Reading the interface between a minibinder and a Xiamenvirus DUF4365 protein

A tyrosine wedged in sequence between another tyrosine and an aspartate marks this site on the target, a DUF4365 domain-containing protein from Xiamenvirus. The site includes that tyrosine's helix, the terminal leucine, a short acidic helix and a largely hydrophobic loop. All structures here are computed, and every statement about binding rests on an assessment of those models rather than on a measurement.

Target sequence: MSSKVRESKLWSWLKQGGKAFKERLHMSRVENAVGSGMADVEGCMKSKDTGLGIQFWIELKCESRPARPDTKIKARFQPGQGPWHRRRRGSGGRTFVLLQVGAGGSARRYMLPGELIPSMQKGMTEKRLEELSIIPPVALHQEIIEAAVYYDLL

Starting minibinder, 82 residues: MKKIKLTKKGKREADKILLMIYMFIRKLEIDSLSPEEVEILEGKIEALFKELEKFELTPEMRKEKEYLFERFKEVIEEVRRR

Backbone model:
Amino acid sequence: MSSKVRESKLWSWLKQGGKAFKERLHMSRVENAVGSGMADVEGCMKSKDTGLGIQFWIELKCESRPARPDTKIKARFQPGQGPWHRRRRGSGGRTFVLLQVGAGGSARRYMLPGELIPSMQKGMTEKRLEELSIIPPVALHQEIIEAAVYYDLL
Amino acid sequence: MKKIKLTKKGKREADKILLMIYMFIRKLEIDSLSPEEVEILEGKIEALFKELEKFELTPEMRKEKEYLFERFKEVIEEVRRR
């Protein structure tokens, strides 16, 4: 199964989690991200406190689990994606990578801020991904969306 | 003092507070924060632990809270040494 098919399934799973927020949340998949470096998912959630929108971006990635747990996972990104996330975050944007490792019932998901893309490209063990993930190991899809909204609110 | 009960709503609210604590501890670990930003975030985490005291917790939630509190102390010490 190609990484594009697995990313589409990951999007569907994340989109289902978004239904918990009803009209407060709008998320869409950006189809023209190729060449731009732009993340796959654009979302905006209305703050209950201020009534203003909190906008975020999520890069969706799927990688196979290596046979050995100490083998580094080198997540694959297009050349412009790292720089795009860095520049967007430098301007105050909220960007993240949602990395699914494995498939089916054994799949695990890790969420990292977008500035960690260069480190993810160099490679990380799954243990290291868990240590850096801003979500707990068994986070629900709606909790991933909440993390994207709240992680950078000070 | 009367705590918020372990209803479906109470559990959901407590779980959200635990998620926010987890996430802000990770922010202290990952981001390059100014001393002023560290102090603000430390205060937010402390307020979340205090808010969590209003809830009845399952044994699993209590164990997670205790883990996060110990982790918070470790991370703050590490950040202050930088």
């Amino acid at each position: 199964m190609s990484s594009k098919v697995r990313e589409s399934k990951l999007w569907s799973w994340l989109k289902q989690g978004g239904k918990a927020f009803k009209e407060r949340l709008h998320m869409s998949r950006v189809e023209n991200a190729v060449g731009s470096g732009m993340a796959d998912v654009e979302g905006c959630m209305k703050s209950k406190d201020t009534g203003l929108g909190i906008q975020f971006w999520i890069e969706l990635k799927c990688e196979s689990r290596p046979a050995r747990p100490d083998t580094k996972i080198k997540a694959r990104f297009q050349p412009g994606q790292g720089p795009w996330h860095r520049r967007r975050r430098g301007s105050g944007g909220r960007t993240f990578v949602l990395l699914q490792v494995g498939a089916g019932g054994s799949a695990r998901r890790y969420m990292l801020p977008g500035e960690l893309i260069p480190s993810m490209q160099k490679g990380m063990t799954e243990k290291r991904l868990e240590e850096l993930s801003i979500i707990p190991p068994v986070a629900l899809h709606q909790e991933i969306i909440e993390a994207a909204v709240y992680y950078d609110l000070l | 003092m009367k705590k918020i009960k372990l209803t479906k709503k109470g559990k959901r609210e407590a779980d959200k507070i635990l998620l926010m604590i987890y996430m802000f501890i990770r922010k202290l670990e990952i981001d390059s924060l100014s001393p002023e930003e560290v102090e603000i975030l430390e205060g937010k985490i402390e307020a979340l632990f205090k808010e969590l005291e209003k809830f009845e917790l399952t044994p699993e939630m209590r164990k997670e809270k205790e883990y996060l509190f110990e982790r918070f102390k470790e991370v703050i010490e590490e950040v202050r040494r930088r």

Residues numbered above 100 belong to the target, and the others to the binder unless stated. Each candidate is made from, and compared with, the best design so far, called the template.

In the binder's first helix, K27 rests against Y151 and L154 and forms a salt bridge with D152. In the following loop, D31 touches and hydrogen-bonds to Y151, close to the acidic E115 and D152. What does K27Y/D31M do? It is expected to reduce affinity greatly. The model finds no reliable placement for the binder, perhaps because losing both polar contacts outweighs any relief from charge repulsion.

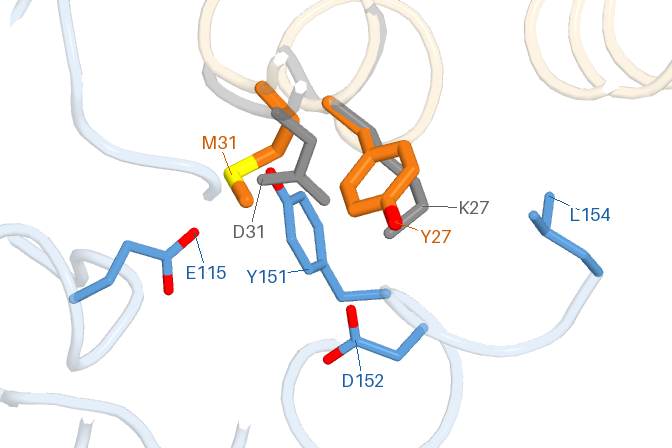
K27Y/D31M beside E115, Y151, D152 and L154, with old side chains gray, new ones orange and target residues blue. Only one of the repeated predictions is pictured each time, with dashes for its possible hydrogen bonds; a bond that most other predictions lack is treated as absent in the text.

F24, in the first helix, grazes Y150, Y151 and L153, while L41, in the second, packs against L154. How does F24Y/L41A fare? The pair is expected to reduce affinity. Y24 hydrogen-bonds to the backbone of Y150 and L153, and both it and I40 meet L154, but A41 hardly reaches that leucine and M23 loses Y151. The new bonds may not repay the disturbed packing.

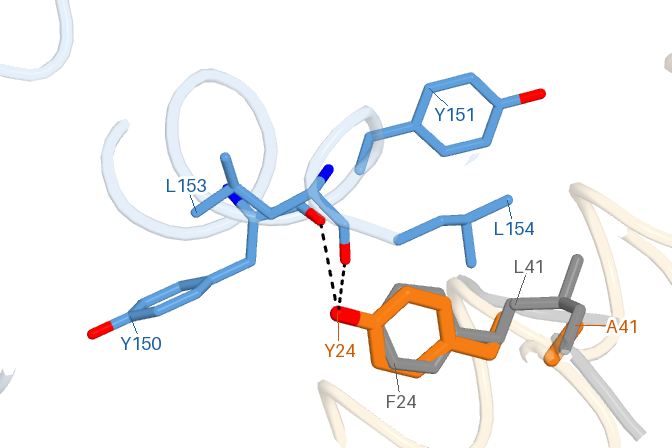
F24Y/L41A with Y150, Y151, L153 and L154.

Y22, in the first helix, covers the target loop at I134, I135 and P136 and hydrogen-bonds to the backbone of I135. K44, in the second, leans on L154. What follows from Y22K/K44Y? This candidate is expected to reduce affinity sharply, and no dependable complex emerges. Lysine probably suits the hydrophobic loop poorly, although K44Y may contribute.

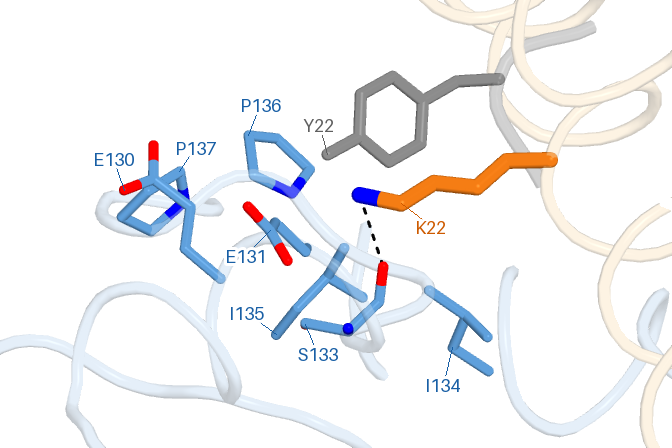
Y22K near I134, I135 and P136.

K16, in the first helix, lies against Y150, and D31 bonds to Y151. What about K16F/D31E? Together they are expected to enhance affinity, and the candidate becomes the template. F16 contacts E146 as well as Y150, while E31 keeps the hydrogen bond and the same acidic neighbors. The ring may bury more surface, or glutamate may reach Y151 more comfortably; their shares cannot be separated.

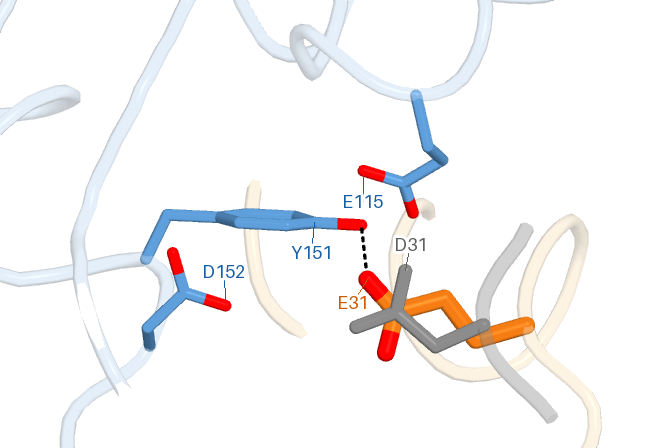
D31E with E115, Y151 and D152.

In this template, Y22 packs along I134 to P136, and K27 adds a bond to the backbone of Y151 to its earlier contacts. How does Y22I/K27Y compare? It is expected to reduce affinity greatly. The binder cannot be placed with confidence, which suggests that hydrophobic bulk does not make up for the ring and the lysine removed.

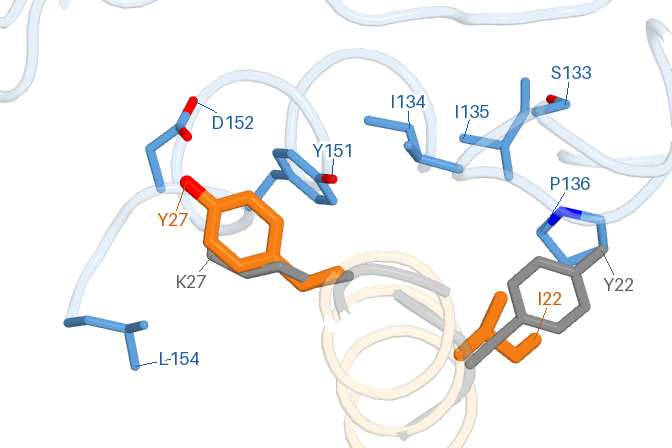
Y22I/K27Y with I134, I135, P136, Y151, D152 and L154.

Starting from the same contacts, what happens with Y22I/K27M? This too is expected to reduce affinity greatly, again without a trustworthy pose. Methionine approximates lysine's shape without its charge, so the missing charge, the missing ring at position 22, or both could be responsible.

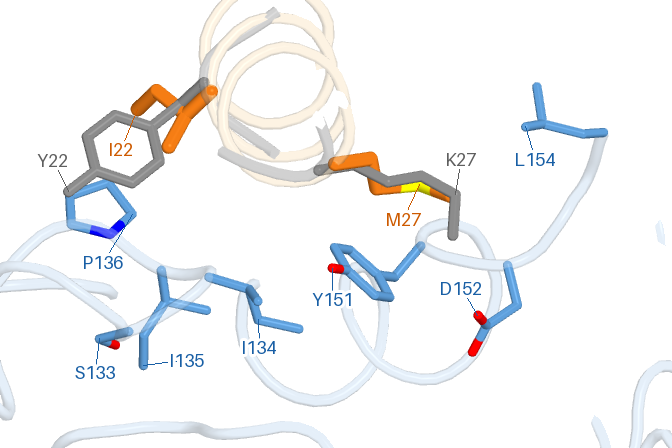
Y22I/K27M with I134, I135, P136, Y151, D152 and L154.

F16 touches E146 and Y150, and L19, a helical turn along, touches E143 and E146. What does F16S/L19F bring? Affinity is expected to stay about the same, so the template stands. S16 hydrogen-bonds to E146, and F19 spreads over I135, P136, E143, E146 and A147. These gains may offset lost packing at position 16, between Y22 and I134, and between R26 and E131.

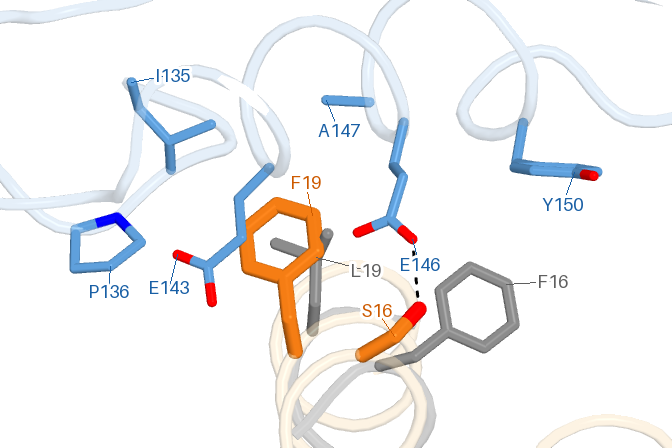
F16S/L19F among I135, P136, E143, E146, A147 and Y150.

Y22 still lies across I134, I135 and P136. What if Y22F removes its hydroxyl? The substitution is expected to enhance affinity and is carried forward. F22 touches the same residues, so the contacts alone do not explain the gain. Tyrosine's backbone bond was already absent from the template, and a plain ring may avoid the cost of burying an unpaired polar group.

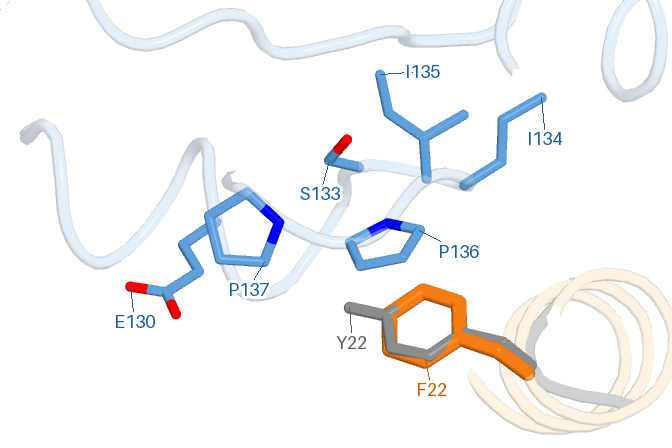
Y22F against I134, I135 and P136.

F24 only brushes Y150 and Y151, and K65, in the third helix, has no consistent contact with the target. Where does F24A/K65R lead? It is expected to enhance affinity, and both substitutions enter the template. A24 and M20 now pack against L154, while R65 remains uninvolved. K27 loses its salt bridge and backbone bond, and E31 no longer sits near E115. The small alanine plausibly makes room for L154, though its effect is not isolated.

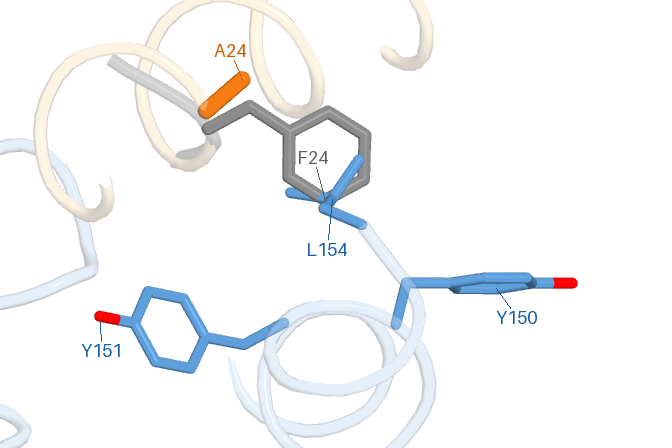
F24A with Y150, Y151 and L154.

R26, in the first helix, hydrogen-bonds to the backbone of E130, E131 and S133 and lies along E131, S133 and I134. What is the effect of R26P? It is expected to reduce affinity. P26 touches L132 and I134, M23 reaches I134, K27 regains its backbone bond, and E29 pairs with R128. These additions apparently fall short of replacing arginine's bonds, and proline may also strain the helix.

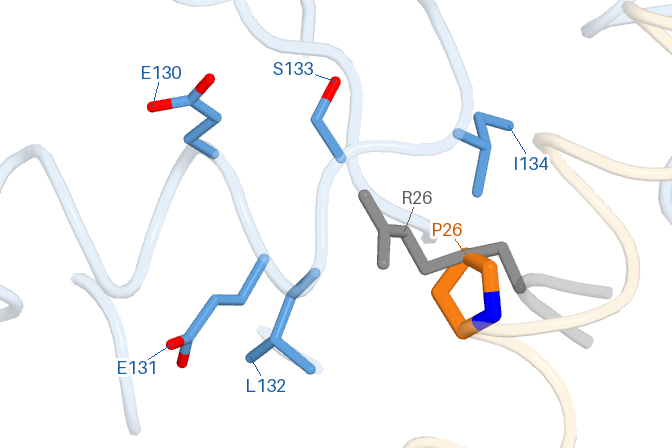
R26P beside the target stretch from E130 to I134.

F16 packs against E146 and Y150, and L19 against P136, E143 and E146. How does F16R/L19H perform? It is expected to reduce affinity substantially. H19 retains P136 and E143 and hydrogen-bonds to E146, but R16 scarcely meets E146, M23 loses Y150 and A24 loses L154. Despite its glutamates, this patch seems to reward packing more than opposite charge.

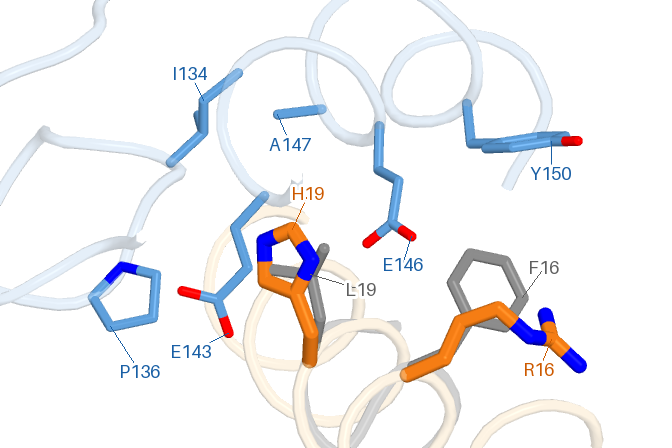
F16R/L19H near P136, E143, E146 and Y150.

K27 now simply rests on Y151 and L154. What does K27L do alone? It is expected to reduce affinity greatly, leaving no convincing pose. The template has no salt bridge here to lose, so the contacts offer little explanation. Lysine's flexible reach, or its longer-range attraction to this acidic region, may matter.

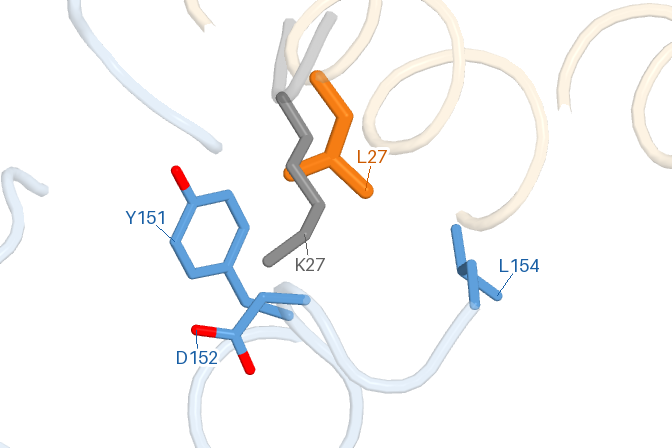
K27L with Y151, D152 and L154.

A turn beyond K27 and its contacts with Y151 and L154, I30 meets L132. What comes of K27A/I30K? The pair is expected to reduce affinity sharply. A27 keeps only Y151, and K30 leaves L132 to bond with the backbone of L153. A24 also loses L154, and E31 its bond to Y151, suggesting that a relocated lysine cannot preserve the local fit.

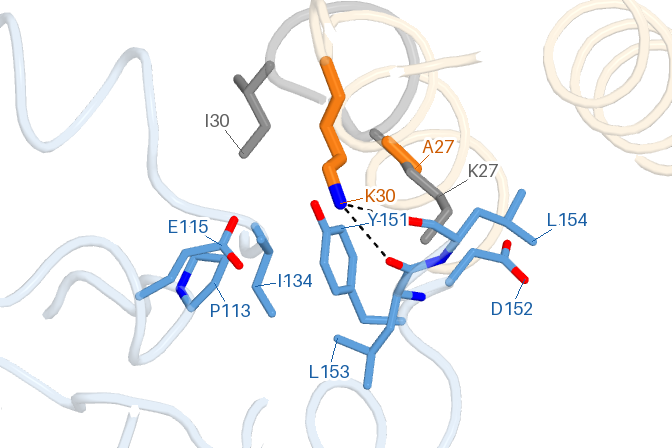
K27A/I30K near Y151, D152, L153 and L154.

With R26 bonded to the backbone of E130, E131 and S133, and L41 against L154, how does R26N/L41V turn out? It is expected to reduce affinity greatly. N26 bonds only to S133 and V41 just skims L154, although M23 gains L154 and K44 bonds to the backbone of L153. Both replacements are probably too short for their former jobs.

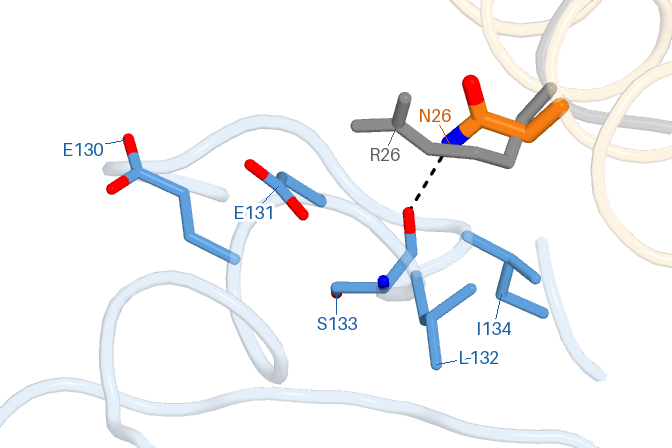
R26N with E130, E131, L132, S133 and I134.

F22 covers I134, I135 and P136. What does F22K do by itself? It is expected to reduce affinity severely, and the binder has no credible modelled position. A flexible, charged chain is presumably a poor substitute for a flat ring on this nonpolar surface.

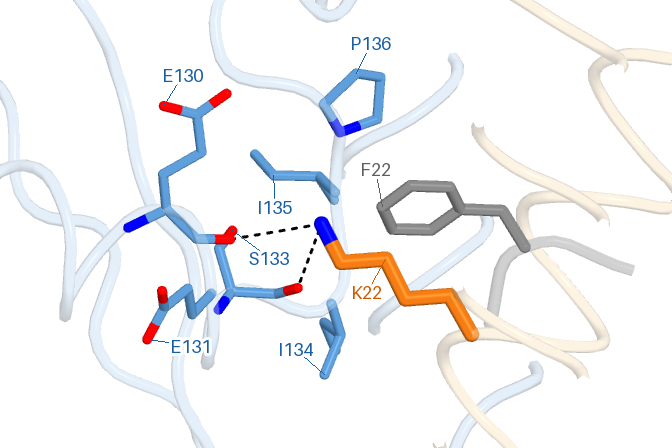
F22K beside I134, I135 and P136.

L19 sits among P136, E143 and E146, while R26 holds the backbone around E131. What results from L19T/R26M? This candidate is expected to reduce affinity greatly. The binder shifts: T19 grazes the target's A20, M26 has no stable partner, F16 leaves E146 and Y150, and M20 leaves L154. Methionine's side chain cannot donate hydrogen bonds and threonine offers less nonpolar surface, so two anchors may weaken together.

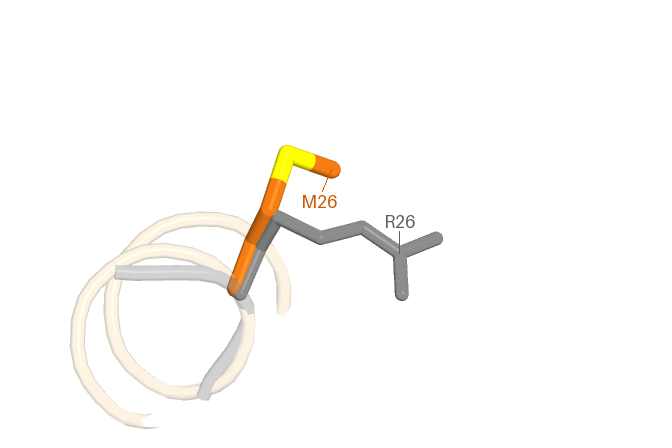
R26M, with the old binder laid onto the new pose and no target residue near enough to draw.

Given arginine's bonds to the backbone of E130, E131 and S133, what about R26K? Affinity is expected to remain roughly unchanged, and the template keeps arginine. K26 bonds to the backbone of E130 and E131 and packs against S133 and I134. A long, positively charged donor seems sufficient.

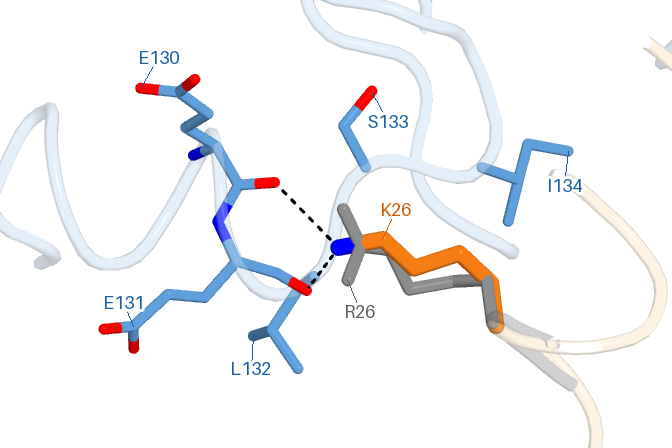
R26K alongside E130, E131, S133 and I134.

F16 lies on E146 and Y150, and L41 on L154. How does F16D/L41I compare? It is expected to reduce affinity by a wide margin. D16 brings negative charge close to E146, I41 makes only glancing contact with L154, and A24 loses that leucine as M23 gains it. Repulsion and looser packing probably both contribute.

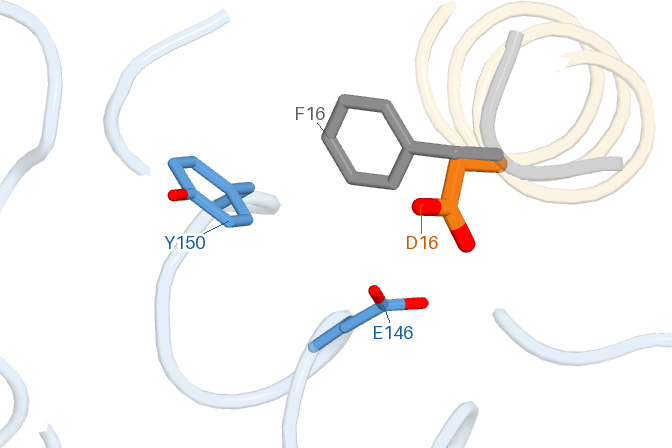
F16D with E146 and Y150.

The best design overall carries K16F/Y22F/F24A/D31E/K65R. Together these substitutions are expected to enhance affinity greatly over the start, and the interface is predicted with confidence.

Final sequence: MKKIKLTKKGKREADFILLMIFMAIRKLEIESLSPEEVEILEGKIEALFKELEKFELTPEMRKEREYLFERFKEVIEEVRRR

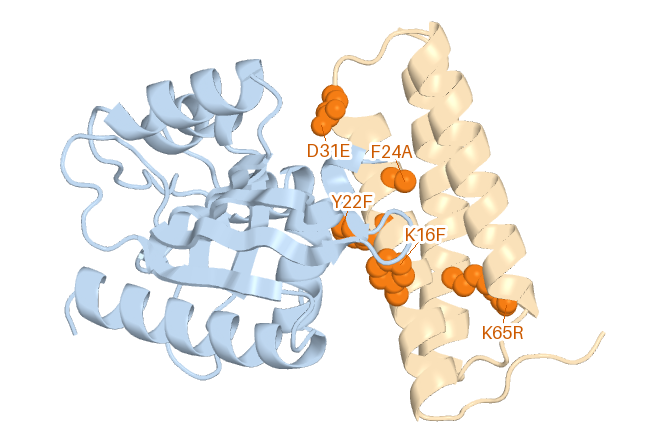
The whole final complex, with the target pale blue, the binder pale orange and side chains that differ from the start as orange spheres.

The predictions favor a binder whose first helix carries most of the interface. The clearest preferences come from single substitutions: phenylalanine at 22 over the I134 to P136 loop, arginine or lysine at 26 to reach the backbone of E130 and E131, and lysine at 27 beside Y151 and L154. Around these, the favored design has nonpolar side chains at 16, 19, 20 and 23 along the target's last helix, I30 on L132, and E31 bonded to Y151. Paired substitutions suggest, less firmly, a small residue at 24 and leucine at 41 to accommodate L154.

The predictions argue against lysine at 22, uncharged replacements at 27, and side chains at 26 that are short or cannot donate hydrogen bonds. Candidates that put charge in place of F16, or replace L41, also fare poorly, though always alongside another change. Acidic as this site is, the models favor positive charge at particular positions, surrounded by close hydrophobic packing.